The target was an XRE-family helix-turn-helix DNA-binding transcriptional regulator from an unclassified Fibrobacter.

Target sequence: MVYKEHVLKKVMRHIFLSRRQDKGLTQNGLSEISNITRQFISQVESGKRQPSVQTLCNLATAYGLSISELFLEIDTLYSQFDEGPGPENHP

Starting nanobody, numbered sequentially along the chain: EVQLVESGGGLVQAGGSLRLFCAASGFTVGNSPMAWLRQAPGKRREWVALILGRGLKIYADSVKDRFTISRDNAKNTVSLQMNSLKPEDTAIYFCARKKSRRGTLWGQGTQVTVSS

Computed backbone of the complex, before any changes:
Amino acid sequence: MVYKEHVLKKVMRHIFLSRRQDKGLTQNGLSEISNITRQFISQVESGKRQPSVQTLCNLATAYGLSISELFLEIDTLYSQFDEGPGPENHP
Amino acid sequence: EVQLVESGGGLVQAGGSLRLFCAASGFTVGNSPMAWLRQAPGKRREWVALILGRGLKIYADSVKDRFTISRDNAKNTVSLQMNSLKPEDTAIYFCARKKSRRGTLWGQGTQVTVSS
């Protein structure tokens, strides 16, 4: 199995955006608690950049998540988006 | 045995609200990823909202800030609150359990029609 870059970028956009909004944070607010620059957060949330493993660790720490919990969310969302916007095709 | 049943659809005027319900039997909705999708006439089915195992909610851009997905573990249901409805929200709405890349459990769907 090969993970597709365009799907990962979409996954990362939604994870960053949804997690930040769930906590009621601005991009600056997330930057202050995560040690991720506001500019980088903006780039990930616009689909322009992918976060590194270090950035994901910082994000997980900021939200009180383990890395395994964050990666479970990433994998779940990847599975949803890899099928495209529509549901699984059935005969 | 394992089943999802949607309800709460109907006819509503633009700007109105509806709440859809999805009752699960044969499994617990607890920490399972659950989704709402919709299919408008002549279009392919599209995802609308997703609730992840730890409760994180993710929405399609077209419905963000208008729709809210929720889970009630005591009643074993998932719901979709739809506010500020528009004619383009007209579709059959499906509840789904996302288990794996190959395994999605679907309900039969409930029709939502938004008149102008």

All structures and binding outcomes here were computed, and none was measured in the lab.

## Mutant 1: Ile58→Tyr, Tyr59→Arg

In the binder's CDR2, Ile58 lay against target His14 and Leu77, while Tyr59 only grazed His14. This mutant underperformed the parent sequence, here the starting design, in predicted binding. It could not be placed reliably on the target. Tyrosine may have been too bulky at 58, though the added arginine could also have been responsible.

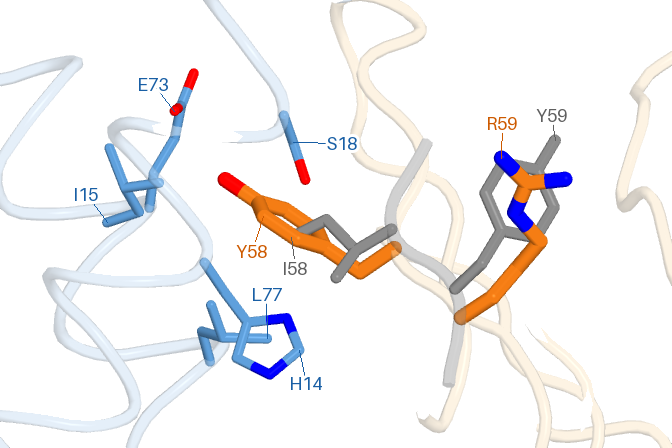
Ile58→Tyr and Tyr59→Arg near target His14 and Leu77, with old side chains gray, new ones orange and target residues blue. Throughout, dashed lines are the polar contacts of just the one model drawn; a bond that most other predictions lack is treated as absent in the text.

## Mutant 2: Lys98→Leu, Ser100→Arg

In CDR3, Lys98 formed a salt bridge with target Glu83, which Ser100 just brushed. In silico, the edits looked like a wash, and the parent sequence was kept. Leu98 rested on target Gln80, and Arg100 paired with target Asp75, so one salt bridge may simply have replaced another.

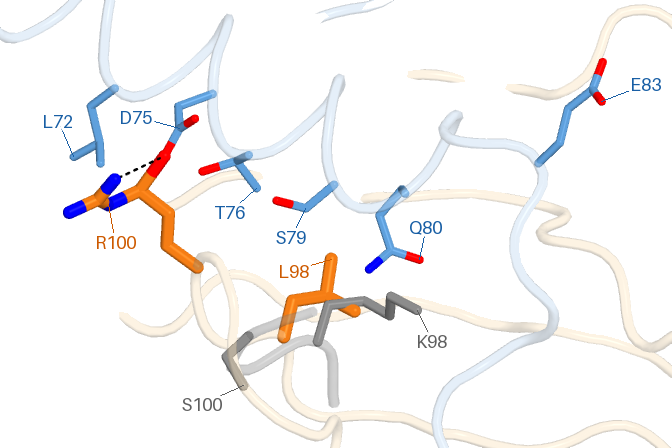
Lys98→Leu and Ser100→Arg near target Asp75, Gln80 and Glu83.

## Mutant 3: Leu52→Lys, Lys57→Arg

In CDR2, Leu52 sat on target Glu73 and Thr76, and Lys57 skimmed target Ser18. The edits left a weaker predicted binder, with no dependable binding geometry. Since Lys57→Arg conserved charge, the likelier cause was the loss of hydrophobic packing at 52.

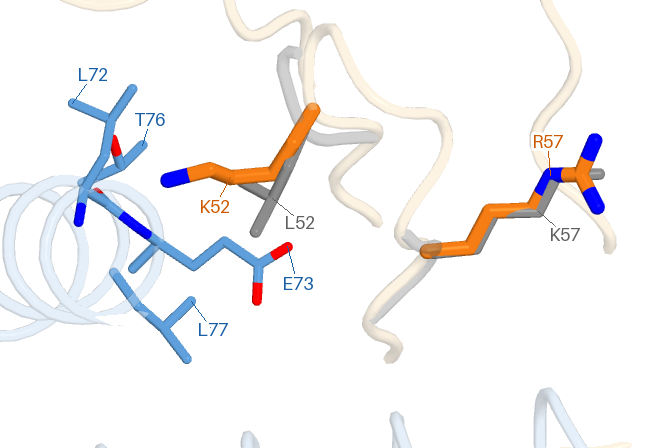
Leu52→Lys and Lys57→Arg, overlaid on the parent's pose, near target Glu73 and Thr76.

## Mutant 4: Leu56→Pro, Ile58→Phe

Binder Leu56 covered target Ser18, Arg19 and Asp22, while Ile58 touched target His14 and Leu77. The mutant showed a loss in computed affinity, and its placement was uncertain. Proline could have distorted CDR2, or a ring at 58 could again have been too large.

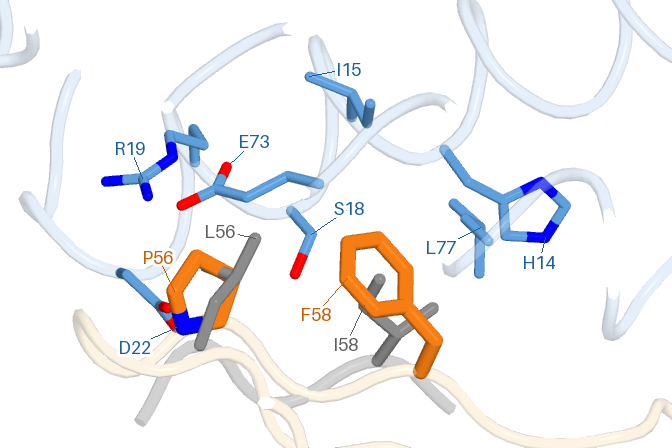
Leu56→Pro and Ile58→Phe near target His14, Ser18, Arg19, Asp22 and Leu77.

## Mutant 5: Leu52→Phe, Gly103→Asn

Binder Leu52 contacted target Glu73 and Thr76, whereas Gly103 in CDR3 had no lasting partner. Predicted binding was judged far better, and this mutant became the parent sequence.

Phe52 kept both contacts, and Asn103 still had no stable ones. Nearby, binder Trp47 reached target Leu77, binder Leu56 reached target Glu73, and binder Tyr59 gained a backbone hydrogen bond to target His14. The broad, nonpolar ring may have seated CDR2 more snugly, although neither edit was tested alone.

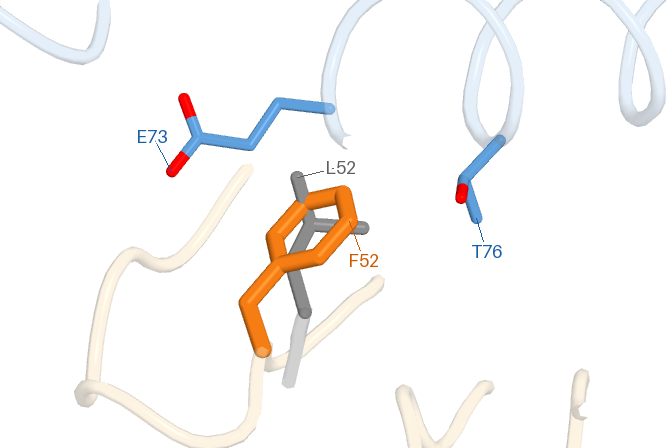
Leu52→Phe beside target Glu73 and Thr76.

## Mutant 6: Leu56→Asp, Lys98→Tyr

Binder Leu56 now spanned target Ser18, Arg19, Asp22 and Glu73, while Lys98 only grazed target Thr76 and Gln80. Modelled recognition of the target was much poorer, so the parent sequence stayed.

Asp56 formed a salt bridge with target Arg19 but gave up its other packing and sat near the like-charged target Glu73. Tyr98 hydrogen-bonded to target Asp75, while binder Tyr59 lost its backbone bond. The new polar contacts apparently could not offset the repulsion and lost packing.

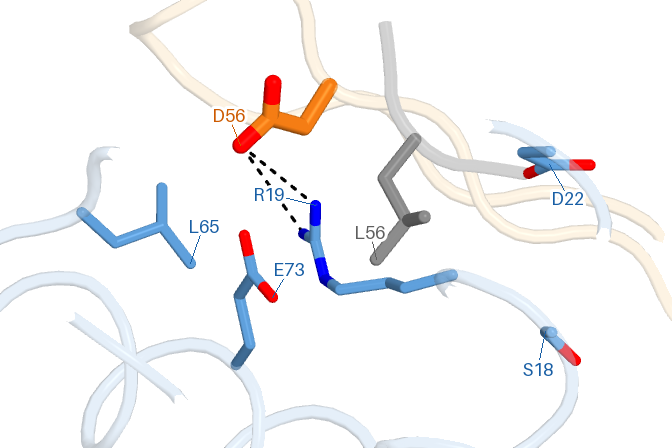
Leu56→Asp among target Ser18, Arg19, Asp22 and Glu73.

## Mutant 7: Lys57→His, Lys98→Ser

Both binder lysines made only light contact, Lys57 with target Ser18 and Lys98 with target Thr76 and Gln80. This mutant fell far short of the parent sequence in predicted binding.

His57 hydrogen-bonded to target Asp22, and Ser98 brushed target Thr76. However, binder Leu56 lost Asp22, binder Trp47 lost target Leu77, and binder Tyr59 lost its backbone bond. Engaging Asp22 through position 57 may have shifted the neighbouring contacts.

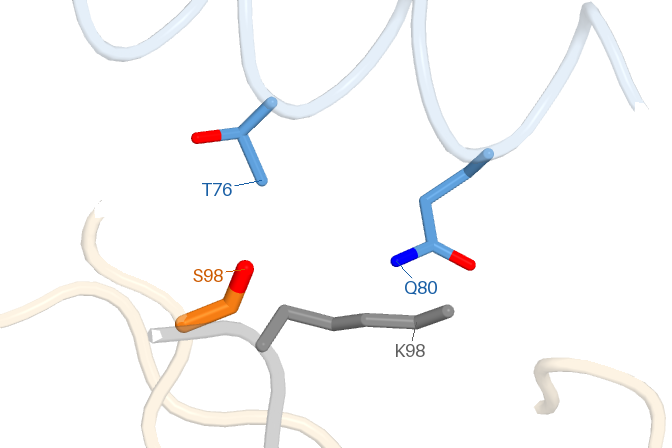
Lys98→Ser near target Thr76 and Gln80.

## Mutant 8: Pro33→Phe, Leu50→Ala

Pro33 in CDR1 rested on target Thr76, and Leu50 in CDR2 on target Leu77 and Gln80. In silico, this looked like a downgrade. Phe33 reached both Thr76 and Gln80, but Ala50 held no contact, and binder Trp47 and Ile58 also came away from Leu77. Shortening residue 50 probably opened a gap in this hydrophobic cluster.

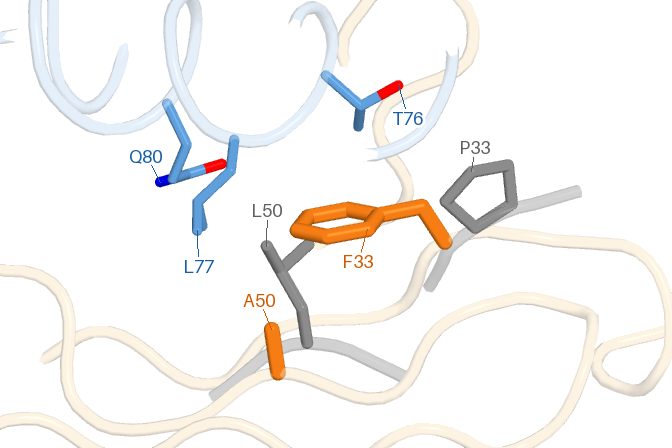
Pro33→Phe and Leu50→Ala near target Thr76, Leu77 and Gln80.

## Mutant 9: Pro33→Asn, Phe52→Leu

Binder Pro33 and Phe52 both lay on target Thr76, and Phe52 also on target Glu73. The edits left a much weaker predicted binder. Asn33 hydrogen-bonded to Thr76, but Leu52 kept only Glu73, and two contacts gained in mutant 5 disappeared. Because Asn103 was still present, this pointed to Phe52 as the useful edit there, though the change at 33 clouded the comparison.

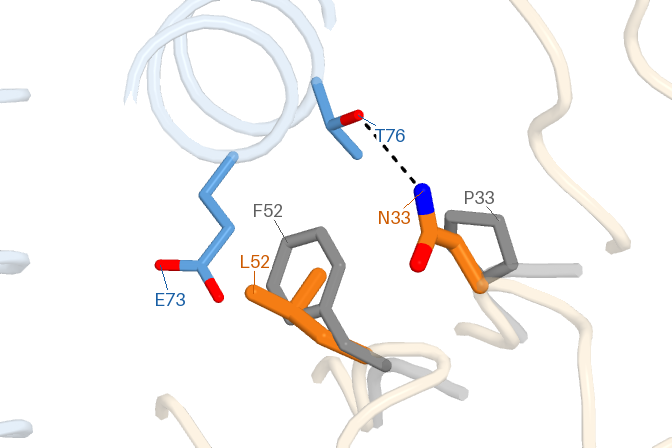
Pro33→Asn and Phe52→Leu beside target Glu73 and Thr76.

## Mutant 10: Leu50→Ile, Leu56→Thr

Binder Leu50 touched target Leu77 and Gln80, while Leu56 bridged target Ser18, Arg19, Asp22 and Glu73. The result was a large loss in computed affinity, with no trustworthy pose. Both replacements branch close to the backbone and may have lacked leucine's reach.

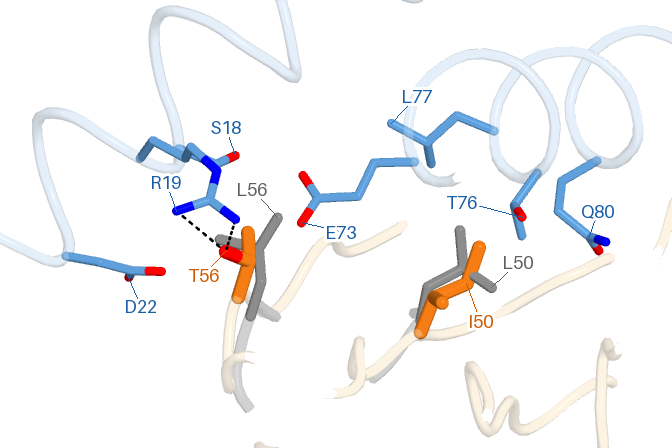
Leu50→Ile and Leu56→Thr near target Ser18, Arg19, Asp22, Glu73, Leu77 and Gln80.

## Mutant 11: Ser100→Arg, Arg101→Gly

Binder Ser100 had no persistent contact. Its neighbour Arg101 lay on target Met1 and Tyr3, hydrogen-bonded to Tyr3 and formed a salt bridge with target Asp75. Predicted binding was judged far worse. The complex was too uncertain to show whether removing one arginine or adding the other was responsible.

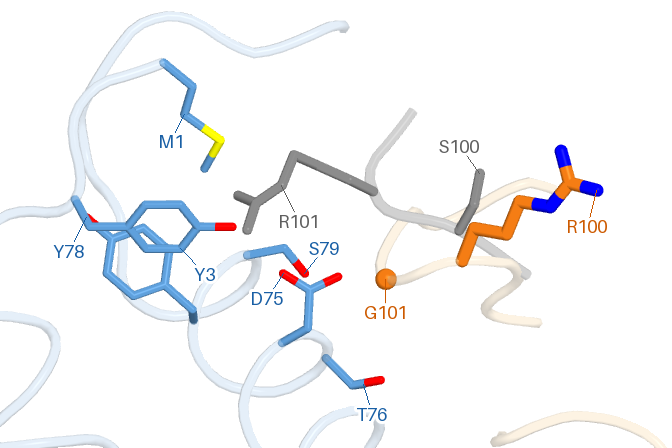
Ser100→Arg and Arg101→Gly near target Met1, Tyr3 and Asp75.

## Mutant 12: Tyr59→Phe, Lys98→Leu

Binder Tyr59 made a backbone hydrogen bond to target His14, and Lys98 skimmed target Thr76 and Gln80. Modelled recognition was much poorer. Leu98 settled onto both residues, but Phe59 only brushed His14, and binder Trp47 lost target Leu77. Removing a hydroxyl does not directly remove a backbone bond, so a shift in seating seemed likelier.

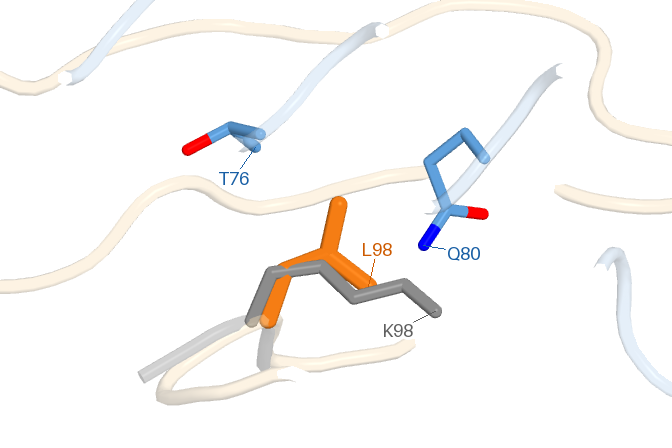
Lys98→Leu beside target Thr76 and Gln80.

## Mutant 13: Leu50→Phe, Phe52→Tyr

Binder Leu50 lay against target Leu77 and Gln80, and Phe52 against target Glu73 and Thr76. This mutant greatly underperformed the parent sequence in predicted binding and had no well-defined position on the target. Either a ring at 50 or a hydroxyl at 52 could have crowded the interface.

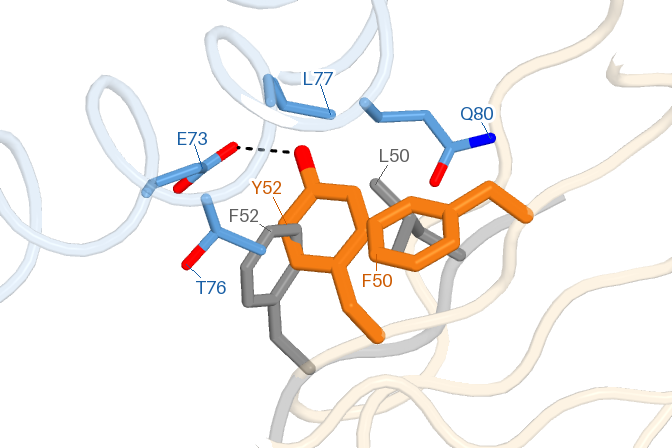
Leu50→Phe and Phe52→Tyr near target Glu73, Thr76, Leu77 and Gln80.

## Mutant 14: Phe52→Tyr, Ile58→Asp

Binder Phe52 covered target Glu73 and Thr76, while Ile58 contacted target His14, Ser18 and Leu77. In silico, this looked like a major downgrade, again without a reliable pose. Burying a carboxylate beside Leu77 was probably costly, but Tyr52, shared with mutant 13, was also suspect.

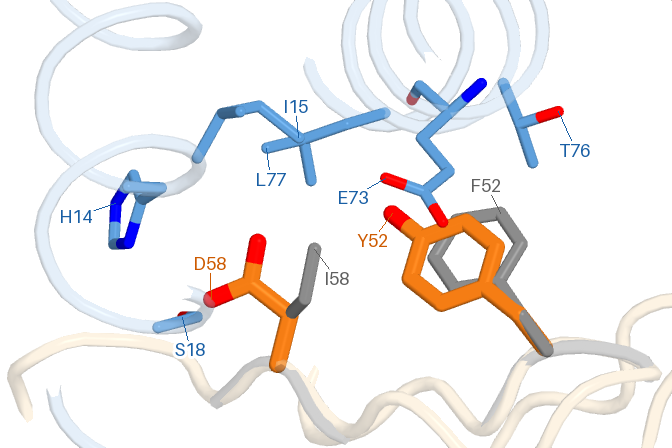
Phe52→Tyr and Ile58→Asp, overlaid on the parent's pose, near target His14, Ser18, Glu73, Thr76 and Leu77.

## Mutant 15: Pro33→Glu, Arg54→Lys

Binder Pro33 rested on target Thr76, and Arg54 in CDR2 formed a salt bridge with target Glu69. The edits left a weaker predicted binder. Lys54 preserved the bridge, whereas Glu33 found no steady partner. Losing proline's packing and adding negative charge near an acidic helix seemed the likelier cause.

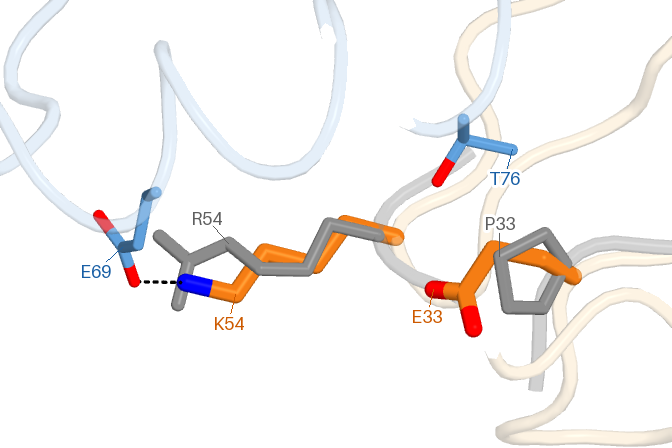
Pro33→Glu and Arg54→Lys near target Glu69 and Thr76.

## Mutant 16: Lys98→Ala, Arg101→Gly

Binder Lys98 grazed target Thr76 and Gln80, while Arg101 engaged target Met1, Tyr3 and Asp75. The mutant showed a gain in computed affinity and became the parent sequence.

Ala98 kept the same light contacts. Gly101 gave up the arginine's partners but made a backbone hydrogen bond to target Ser79, and binder Asn103 now hydrogen-bonded to target Gln80. Trimming two long side chains may have let CDR3 settle closer to the helix. Gly101 had also appeared in mutant 11, and Ser98 in mutant 7, both with large predicted losses, so the benefit seemed to depend on context.

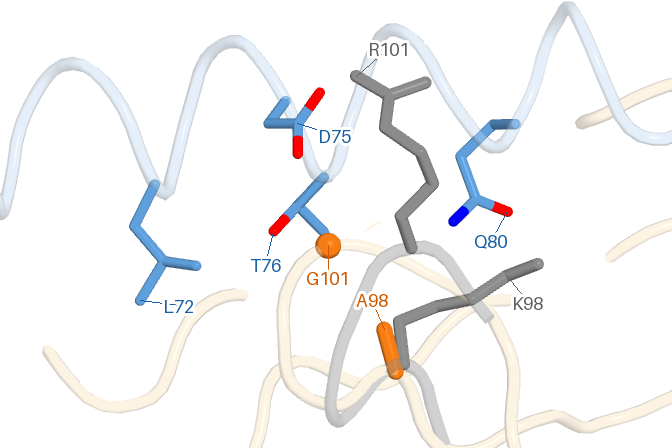
Lys98→Ala and Arg101→Gly near target Asp75, Thr76 and Gln80, with the earlier binder overlaid on the mutant's pose.

## What the predictions favored

Mutant 16 was the best design overall, carrying Leu52→Phe, Lys98→Ala, Arg101→Gly and Gly103→Asn. Its predicted binding was far better than that of the starting design, although the modelled interface was only moderately certain.

Final sequence: EVQLVESGGGLVQAGGSLRLFCAASGFTVGNSPMAWLRQAPGKRREWVALIFGRGLKIYADSVKDRFTISRDNAKNTVSLQMNSLKPEDTAIYFCARAKSGRNTLWGQGTQVTVSS

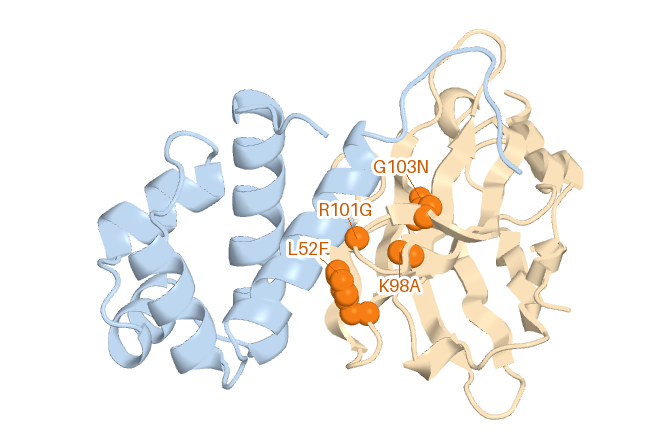
The final complex, with the target pale blue, the binder pale orange and the side chains that differ from the start as orange spheres.

The predictions favored a hydrophobic binder surface across two target helices. Binder Trp47, Leu50 and Ile58 surrounded target Leu77, Pro33 and Phe52 shared target Thr76, and Leu56 covered target Ser18, Arg19 and Asp22. This suggested keeping aliphatic side chains at 50, 56 and 58, proline at 33 and phenylalanine at 52.

Polar contacts completed the interface. Binder Arg54, Asp61 and Arg45 paired with target Glu69, Arg13 and Glu83, respectively, and binder Tyr59 made its backbone bond to target His14. In CDR3, the predictions favored Ala98 and Gly101 together, with Asn103 reaching target Gln80.

Since edits came in pairs, the warnings were tentative. The predictions argued against charge at binder positions 33, 52, 56 and 58, aromatic rings at 50 or 58, a shorter side chain at 50, and tyrosine at 52. New hydrogen bonds or salt bridges did not rescue predicted binding in mutants that disturbed the central packing.